# Varying a minibinder against a gene transfer agent family protein

Our target was a gene transfer agent family protein from Hyphomicrobiales, possibly one domain of it: MAGFDARVTIPWADGDHVFRLALDQLLELQDKTDAGPMELMVRLRGQRWRVQDLRETIRLGLIGGGKPPAEALVLVRRYVDGRPLLESIPVALEIIVAALTMPEDAGGGKVAAEMETGASPPPPSTDAAPSSGLGPTPSEQ

We started from this minibinder: HLSKKEKKKIERKRKIKNIRSRFKPVTKVVTQFLIEDIKEKIKNGEGIKKIIIAIADFLFFMSLVLTHLLKELIAALNM

Predicted structure:
């Protein structure tokens, strides 16, 4: 599969679902949770997560993975809001990890954008600190 | 041409492969994050108590994730 994909297929809810946090979903997630992806991992790991951290990660992951927004909301209402919240933690983590993982098979050739470093997450989560400035790309082969 | 038994074996193998492919990225990223968190706490002089809490939180979080993935593995083996 070509390009930076950030996709993961997880058995969740009523079957296998594709999750993906593309740039648009990451920006909305940051807005909705007031935290960048690394801060969200701090919250999840430290048991300081908010319900919105889990719910929005899964909802936006479904949308980025191709679900219509209305369908994503129905799934989240049924299988996150209607279930013990601890069940959503591993799924939310996997979605964020997939977004942070460098693509290994960057084929497709239409994308030549380059990540500047590829491995240096920003520590602050409250400012609009750039991690790459121009967009995601694989930094090396 | 494939029997029901052969189709289930193929699907089980596919699910197990998916589970294996998810273990490595999760453990790698979470462990690297713990290492960087500890480094930052030492640099900021946050004291040993906070470092111990960070390690304990990491262990609990990893146990949740590993339990989740193990439950998926058990379900796949019972297909």
């Amino acid at each position: 599969m070509a390009g930076f994909d950030a996709r993961v297929t997880i058995p969740w809810a009523d079957g296998d679902h594709v999750f993906r946090l593309a740039l648009d979903q990451l920006l909305e997630l940051q807005d909705k949770t007031d935290a960048g992806p690394m801060e969200l991992m701090v919250r999840l790991r430290g048991q300081r997560w908010r319900v919105q951290d889990l719910r929005e990660t899964i909802r936006l992951g479904l949308i980025g993975g191709g679900k219509p927004p209305a369908e994503a909301l129905v799934l989240v209402r049924r299988y996150v809001d209607g279930r013990p919240l601890l069940e959503s933690i591993p799924v939310a983590l996997e979605i964020i990890v997939a977004a942070l993982t460098m693509p290994e098979d960057a084929g497709g050739g239409k994308v030549a954008a380059e990540m500047e470093t590829g491995a240096s997450p920003p520590p602050p989560s409250t400012d609009a600190a750039p991690s790459s400035g121009l967009g995601p790309t694989p930094s090396e082969q | 041409h494939l029997s029901k038994k052969e189709k289930k074996k193929i699907e089980r193998k596919r699910k197990i492969k998916n589970i294996r492919s998810r273990f490595k990225p999760v453990t790698k990223v979470v462990t690297q994050f713990l290492i960087e968190d500890i480094k930052e706490k030492i640099k900021n002089g946050e004291g040993i108590k906070k470092i111990i809490i960070a390690i304990a939180d990491f262990l609990f979080f990893m146990s949740l994730v590993l339990t989740h993935l193990l439950k998926e593995l058990i379900a796949a083996l019972n297909m």

Every structure here was predicted, and every verdict on binding was computed from those structures rather than measured.

## N18L

We began with N18L in the binder's first helix, where Asn18 hydrogen-bonded to the backbone of target Thr9. As a variant of the starting design, N18L was a weaker predicted binder. It could not be placed reliably on the target, but leucine's side chain cannot form that bond, which probably mattered. We kept Asn18.

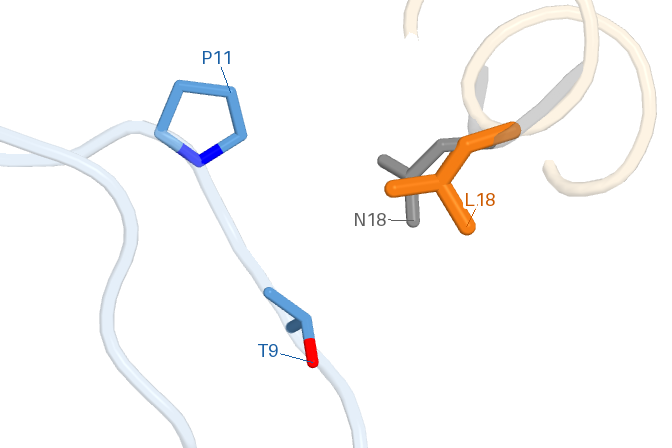
N18L laid onto the earlier pose, with the old side chain gray, the new one orange, and target Thr9 and Pro11 blue. In every panel, a dashed line is a polar contact in that particular model; a bond that most other predictions lack is treated as absent in the text.

## H68I

Over in the second helix, H68I replaced a histidine that rested against target Pro90. This rendered the binder less potent in the prediction. No dependable pose emerged, so we could only suspect that branched isoleucine fitted less well than a flat ring. His68 stayed.

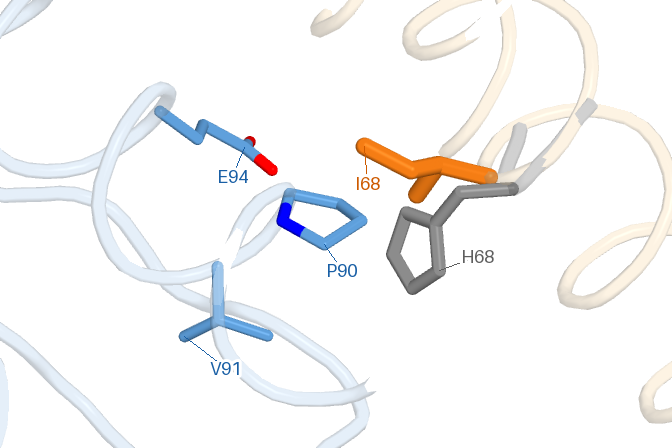
H68I beside target Pro90, Val91 and Glu94.

## R22V

Next, the binder was altered by R22V, at a first-helix arginine that lay along target Val8 and Ile10 and formed a salt bridge with Glu94. Its modelled grip was thereby loosened. The pose was uncertain, but valine has neither arginine's reach nor its charge, and either loss could have hurt. We retained Arg22.

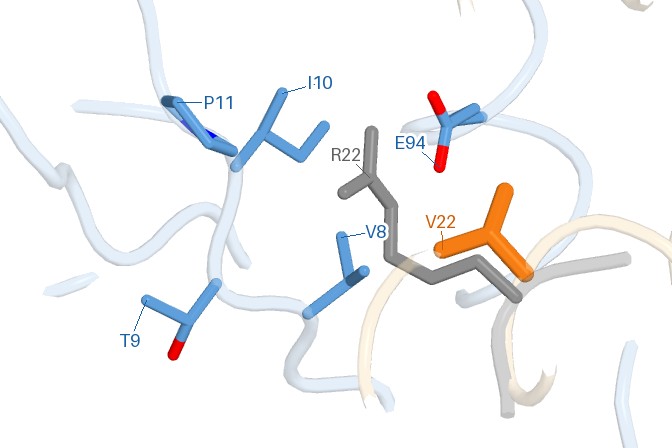
R22V superimposed on the earlier pose, near target Val8, Ile10 and Glu94.

## V29M

Further along that helix, Val29 touched target Val97. After V29M, the binder was expected to bind more loosely. Methionine may have been too long for this spot, although without a trustworthy pose we had no contacts to confirm it. Valine stayed.

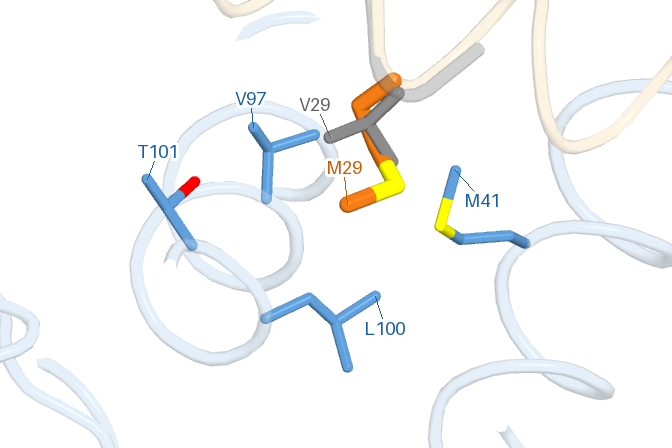
V29M laid onto the earlier pose, among target Met41, Val97, Leu100 and Thr101.

## L34Y

The replacement L34Y changed a first-helix leucine that only grazed target Arg45. This variant was predicted to be a weaker binder than the starting design, and we dropped it. Its placement was unresolved, leaving the cause unclear; perhaps the bulky ring crowded the interface.

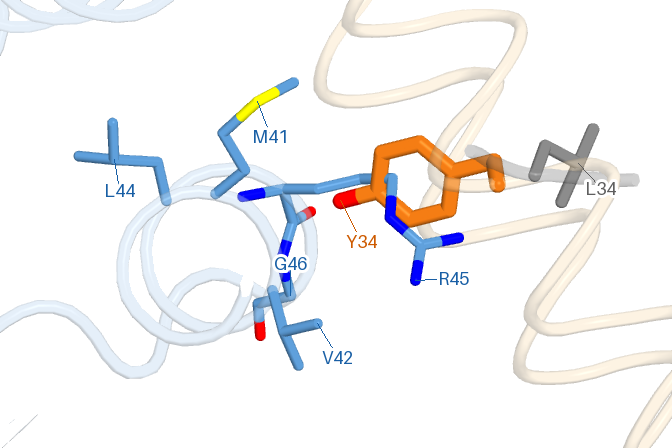
L34Y overlaid on the earlier pose, near target Met41, Val42 and Arg45.

## F61D

Phe61, in the second helix, nestled among target Leu44, Arg45, Ile89 and Leu93. F61D rendered the binder less potent by computation, and was set aside. The model settled on no clear arrangement, but burying a charge in these largely nonpolar surroundings was probably costly, even with Arg45 nearby.

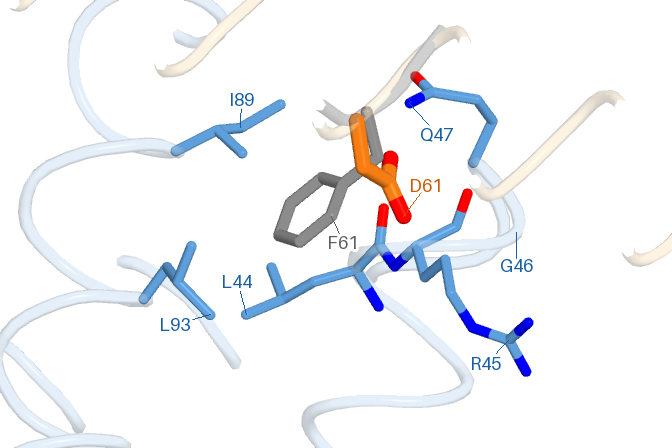
F61D laid onto the earlier pose, with target Leu44, Arg45, Ile89 and Leu93.

## F33S

In this step the binder was altered by F33S, which removed a first-helix ring lying against target Met38 and Arg45. Its predicted grip was thereby tightened.

Ser33 touched target Met41 and hydrogen-bonded to Arg45, which also gained a contact with binder Val30. A small polar residue apparently let the helix settle against the target while giving the arginine a partner. We carried F33S forward in the best design so far.

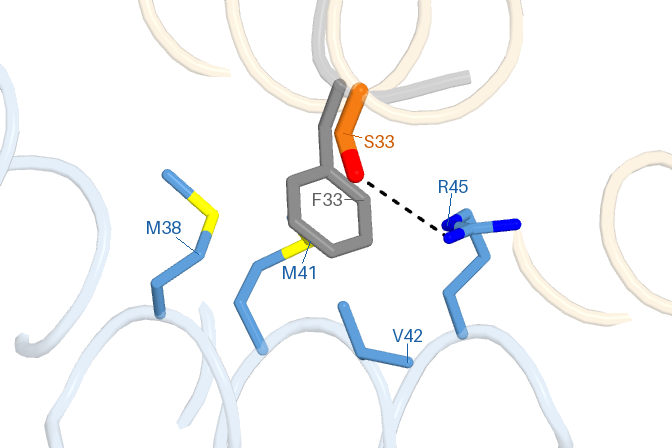
F33S with target Met38, Met41, Val42 and Arg45.

## F61L

On that background, F61L replaced the second-helix phenylalanine that contacted target Leu44, Arg45, Ile89 and Leu93. After this replacement, the binder was expected to bind far more tightly.

Leu61 itself kept only Arg45 and Leu93, and binder Val65 lost contact with Leu93. The gains were on the first helix: Lys15 formed a salt bridge with target Asp16, Val26 met target Leu93, and Val29 reached target Met41. A smaller side chain that was still hydrophobic, unlike aspartate, plausibly let the whole binder seat better. F61L joined F33S.

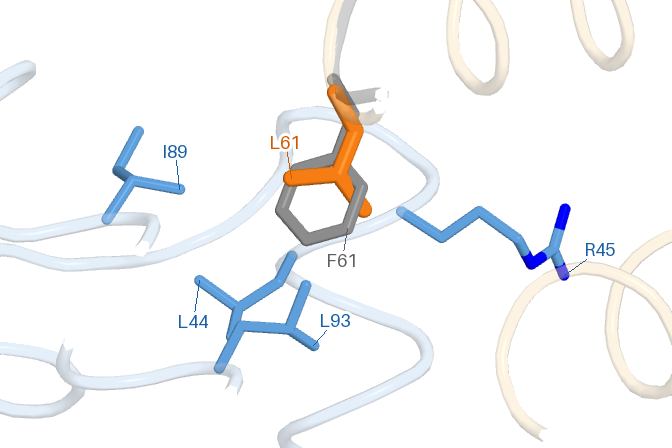
F61L with the old binder laid onto the new pose, amid target Leu44, Arg45, Ile89 and Leu93.

## E72K

E72K reversed the charge of a second-helix glutamate that touched target Pro11 and sat near the similarly charged target Glu94. As a variant of the best design so far, it was a far weaker predicted binder.

Lys72 still touched Pro11 and even hydrogen-bonded to its backbone. Elsewhere, however, binder Lys15 lost its bridge to target Asp16, and binder Asn18 its bond to target Thr9. The lysine may have shifted the binder at the expense of those links. We kept Glu72.

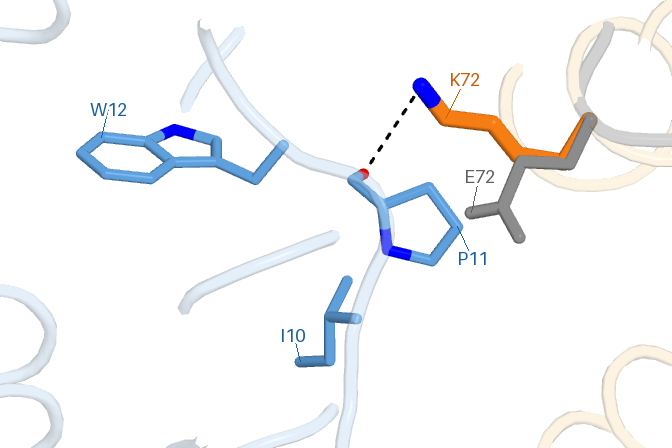
E72K beside target Ile10, Pro11 and Trp12.

## R14V

Arg14, in the first helix, had paired with target Asp16 in the starting design, but by now had no consistent partner. R14V rendered the binder neither more nor less potent in the model. Valine found no partner either, suggesting that the old bridge was dispensable in this design. We did not adopt it.

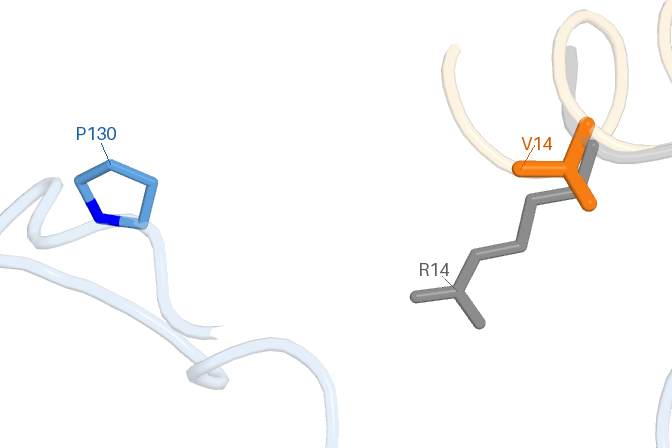
R14V with target Pro130.

## F60Y

The binder was then altered by F60Y, adding a hydroxyl to a second-helix ring that leaned on target Gln47 and Leu86. Its computed grip stayed about as it was. Tyr60 kept only Gln47, and binder Val29 parted from target Met41, so the lost contacts seemed to matter little. Phe60 remained.

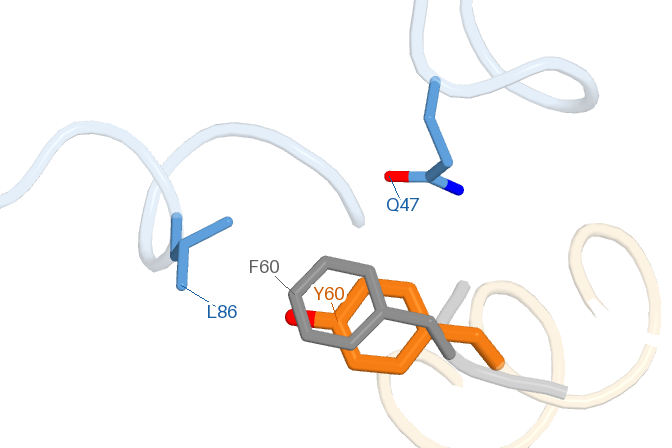
F60Y beside target Gln47 and Leu86.

## R14I

With R14I we returned to the first-helix arginine that lacked a lasting hold on the target. After this replacement, the binder was predicted to bind much as before. Isoleucine, like valine, made no stable contact, which probably explained the indifference. Arg14 stayed.

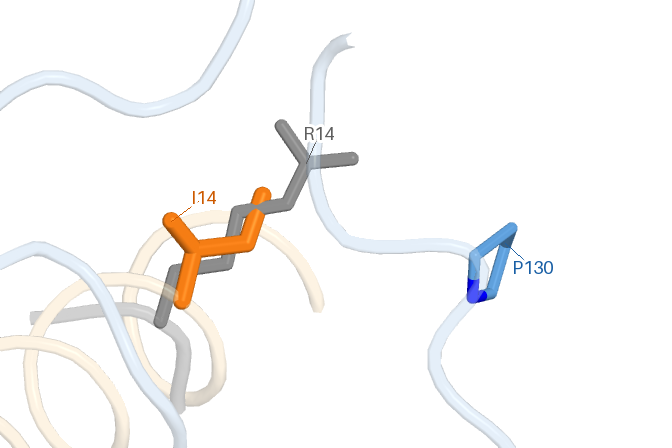
R14I with target Pro130.

## D37E

D37E lengthened a first-helix aspartate that lay against target Arg45 in a salt bridge. The variant was predicted to be about as effective a binder as the best design so far. Glu37 preserved both interactions, while Arg45 gained a backbone hydrogen bond from binder Ser33 and a contact with binder Leu34. Those extras brought no evident benefit, and either acid seemed adequate. We kept Asp37.

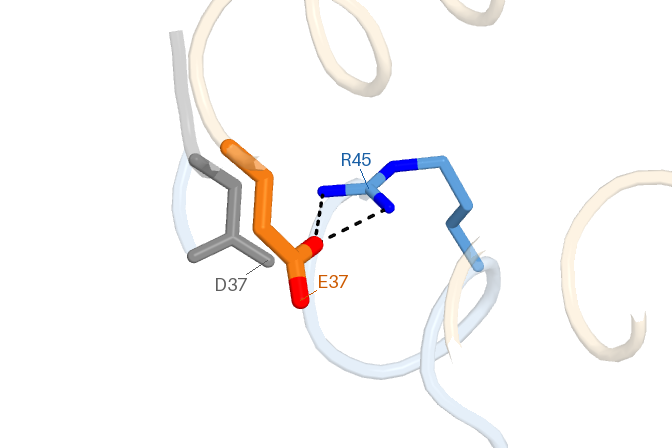
D37E beside target Arg45.

## E72Q

Glu72 still rested on target Pro11, close to the negative charge of target Glu94. E72Q rendered the binder more potent in the prediction.

Gln72 kept the Pro11 contact and added none. The likely benefit was relief from charge repulsion with almost no change in shape, whereas the longer, positive lysine had come with losses elsewhere. We carried E72Q forward alongside F33S and F61L.

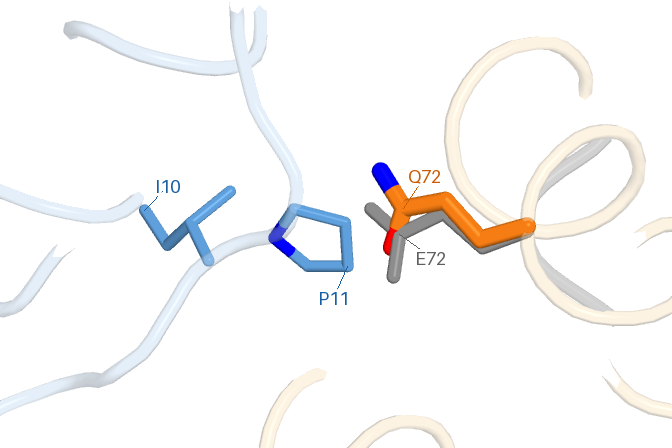
E72Q beside target Ile10 and Pro11.

## H68F

Here the binder was altered by H68F, at the histidine that touched target Pro90 and by now also hydrogen-bonded to Glu94. Its modelled grip was essentially unchanged. Phe68 gave up the bond but contacted target Ile10, Pro90 and Val91, perhaps an even trade. Together with the earlier isoleucine result, on a different background, this suggested a preference for a flat ring. We retained His68.

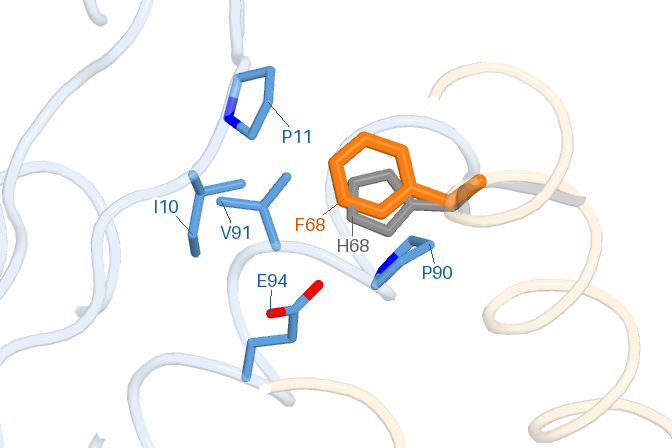
H68F among target Ile10, Pro11, Pro90, Val91 and Glu94.

## R12K

Arg12, in the first helix, had no persistent contact with the target. After R12K, the binder was expected to bind about as before. Lysine kept the charge and likewise stayed out of the interface, so presumably little changed. Arg12 remained.

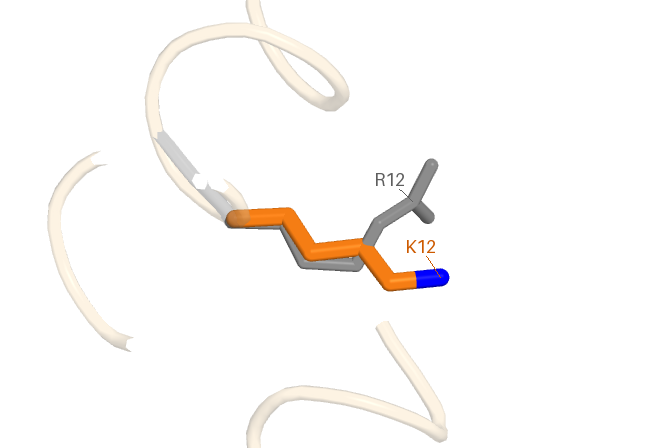
R12K, with no target residue close enough to draw.

## D37E with Gln72 present

This step repeated D37E, at the aspartate paired with target Arg45, in the design now carrying Gln72. The variant was a roughly equally effective binder by computation. Glu37 maintained the contact and salt bridge, and binder Leu34 again met Arg45. Side-chain length seemed unimportant between these two acids, and Asp37 stayed.

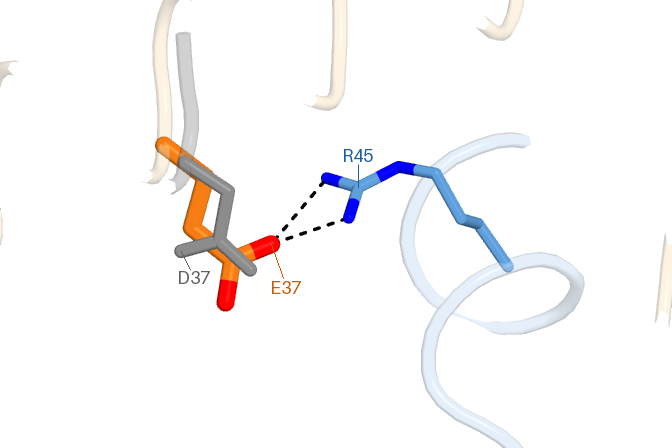
D37E with target Arg45.

## R20K

Arg20 was another first-helix residue without a regular partner on the target. R20K left the binder's predicted potency about the same. Lys20 did not engage the target either, as seemed reasonable for a conservative replacement outside the interface. We kept Arg20.

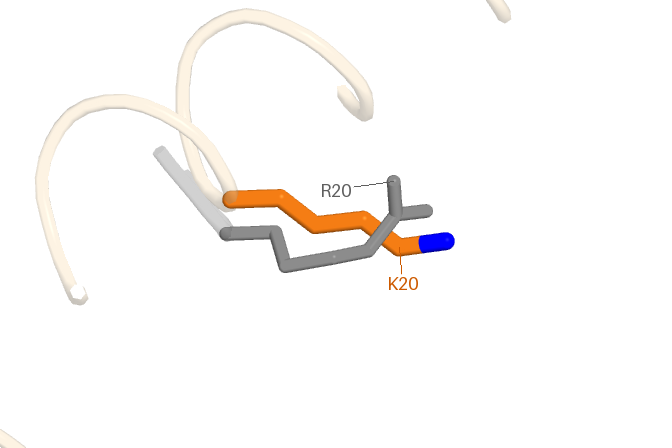
R20K, with no target residue near enough to show.

## F33S, F61L and E72Q together

The best design overall carried F33S, F61L and E72Q. It was predicted to bind far better than the start, and its interface was modelled with confidence.

Its sequence was: HLSKKEKKKIERKRKIKNIRSRFKPVTKVVTQSLIEDIKEKIKNGEGIKKIIIAIADFLFLMSLVLTHLLKQLIAALNM

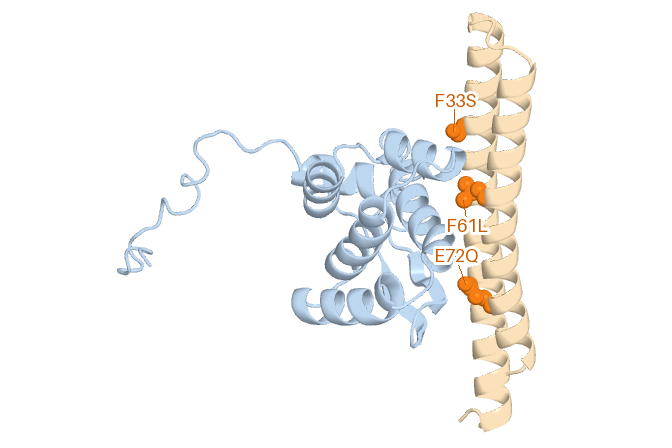
The whole final complex, with the target pale blue, the binder pale orange, and the side chains changed by F33S, F61L and E72Q as orange spheres.

So what did this target want from a binder? The predictions favored a hydrophobic center of modest side chains, with binder Val26, Val29, Val30, Leu61 and Leu64 covering the patch around target Met41, Ile89, Leu93 and Val97. Beside target Arg45, they favored a small hydrogen-bonding serine at binder position 33 and accepted either acid at 37.

Along the target's strands, the favored design linked binder Lys15 to Asp16 and binder Asn18 to the Thr9 backbone, while binder Arg22 lay across Val8 and Ile10 and reached helical Glu94. Nearby, the predictions accepted histidine or phenylalanine at binder position 68 and preferred neutral glutamine at 72. The replacements tried at 12, 14, 20 and 60 made little difference.

The predictions argued against phenylalanine at 33 or 61, aspartate at 61, and either charge at 72, especially lysine. With less structural certainty, they also disfavored extra bulk at 29 or 34, isoleucine at 68, and trading the polar side chains of Asn18 or Arg22 for hydrophobic ones.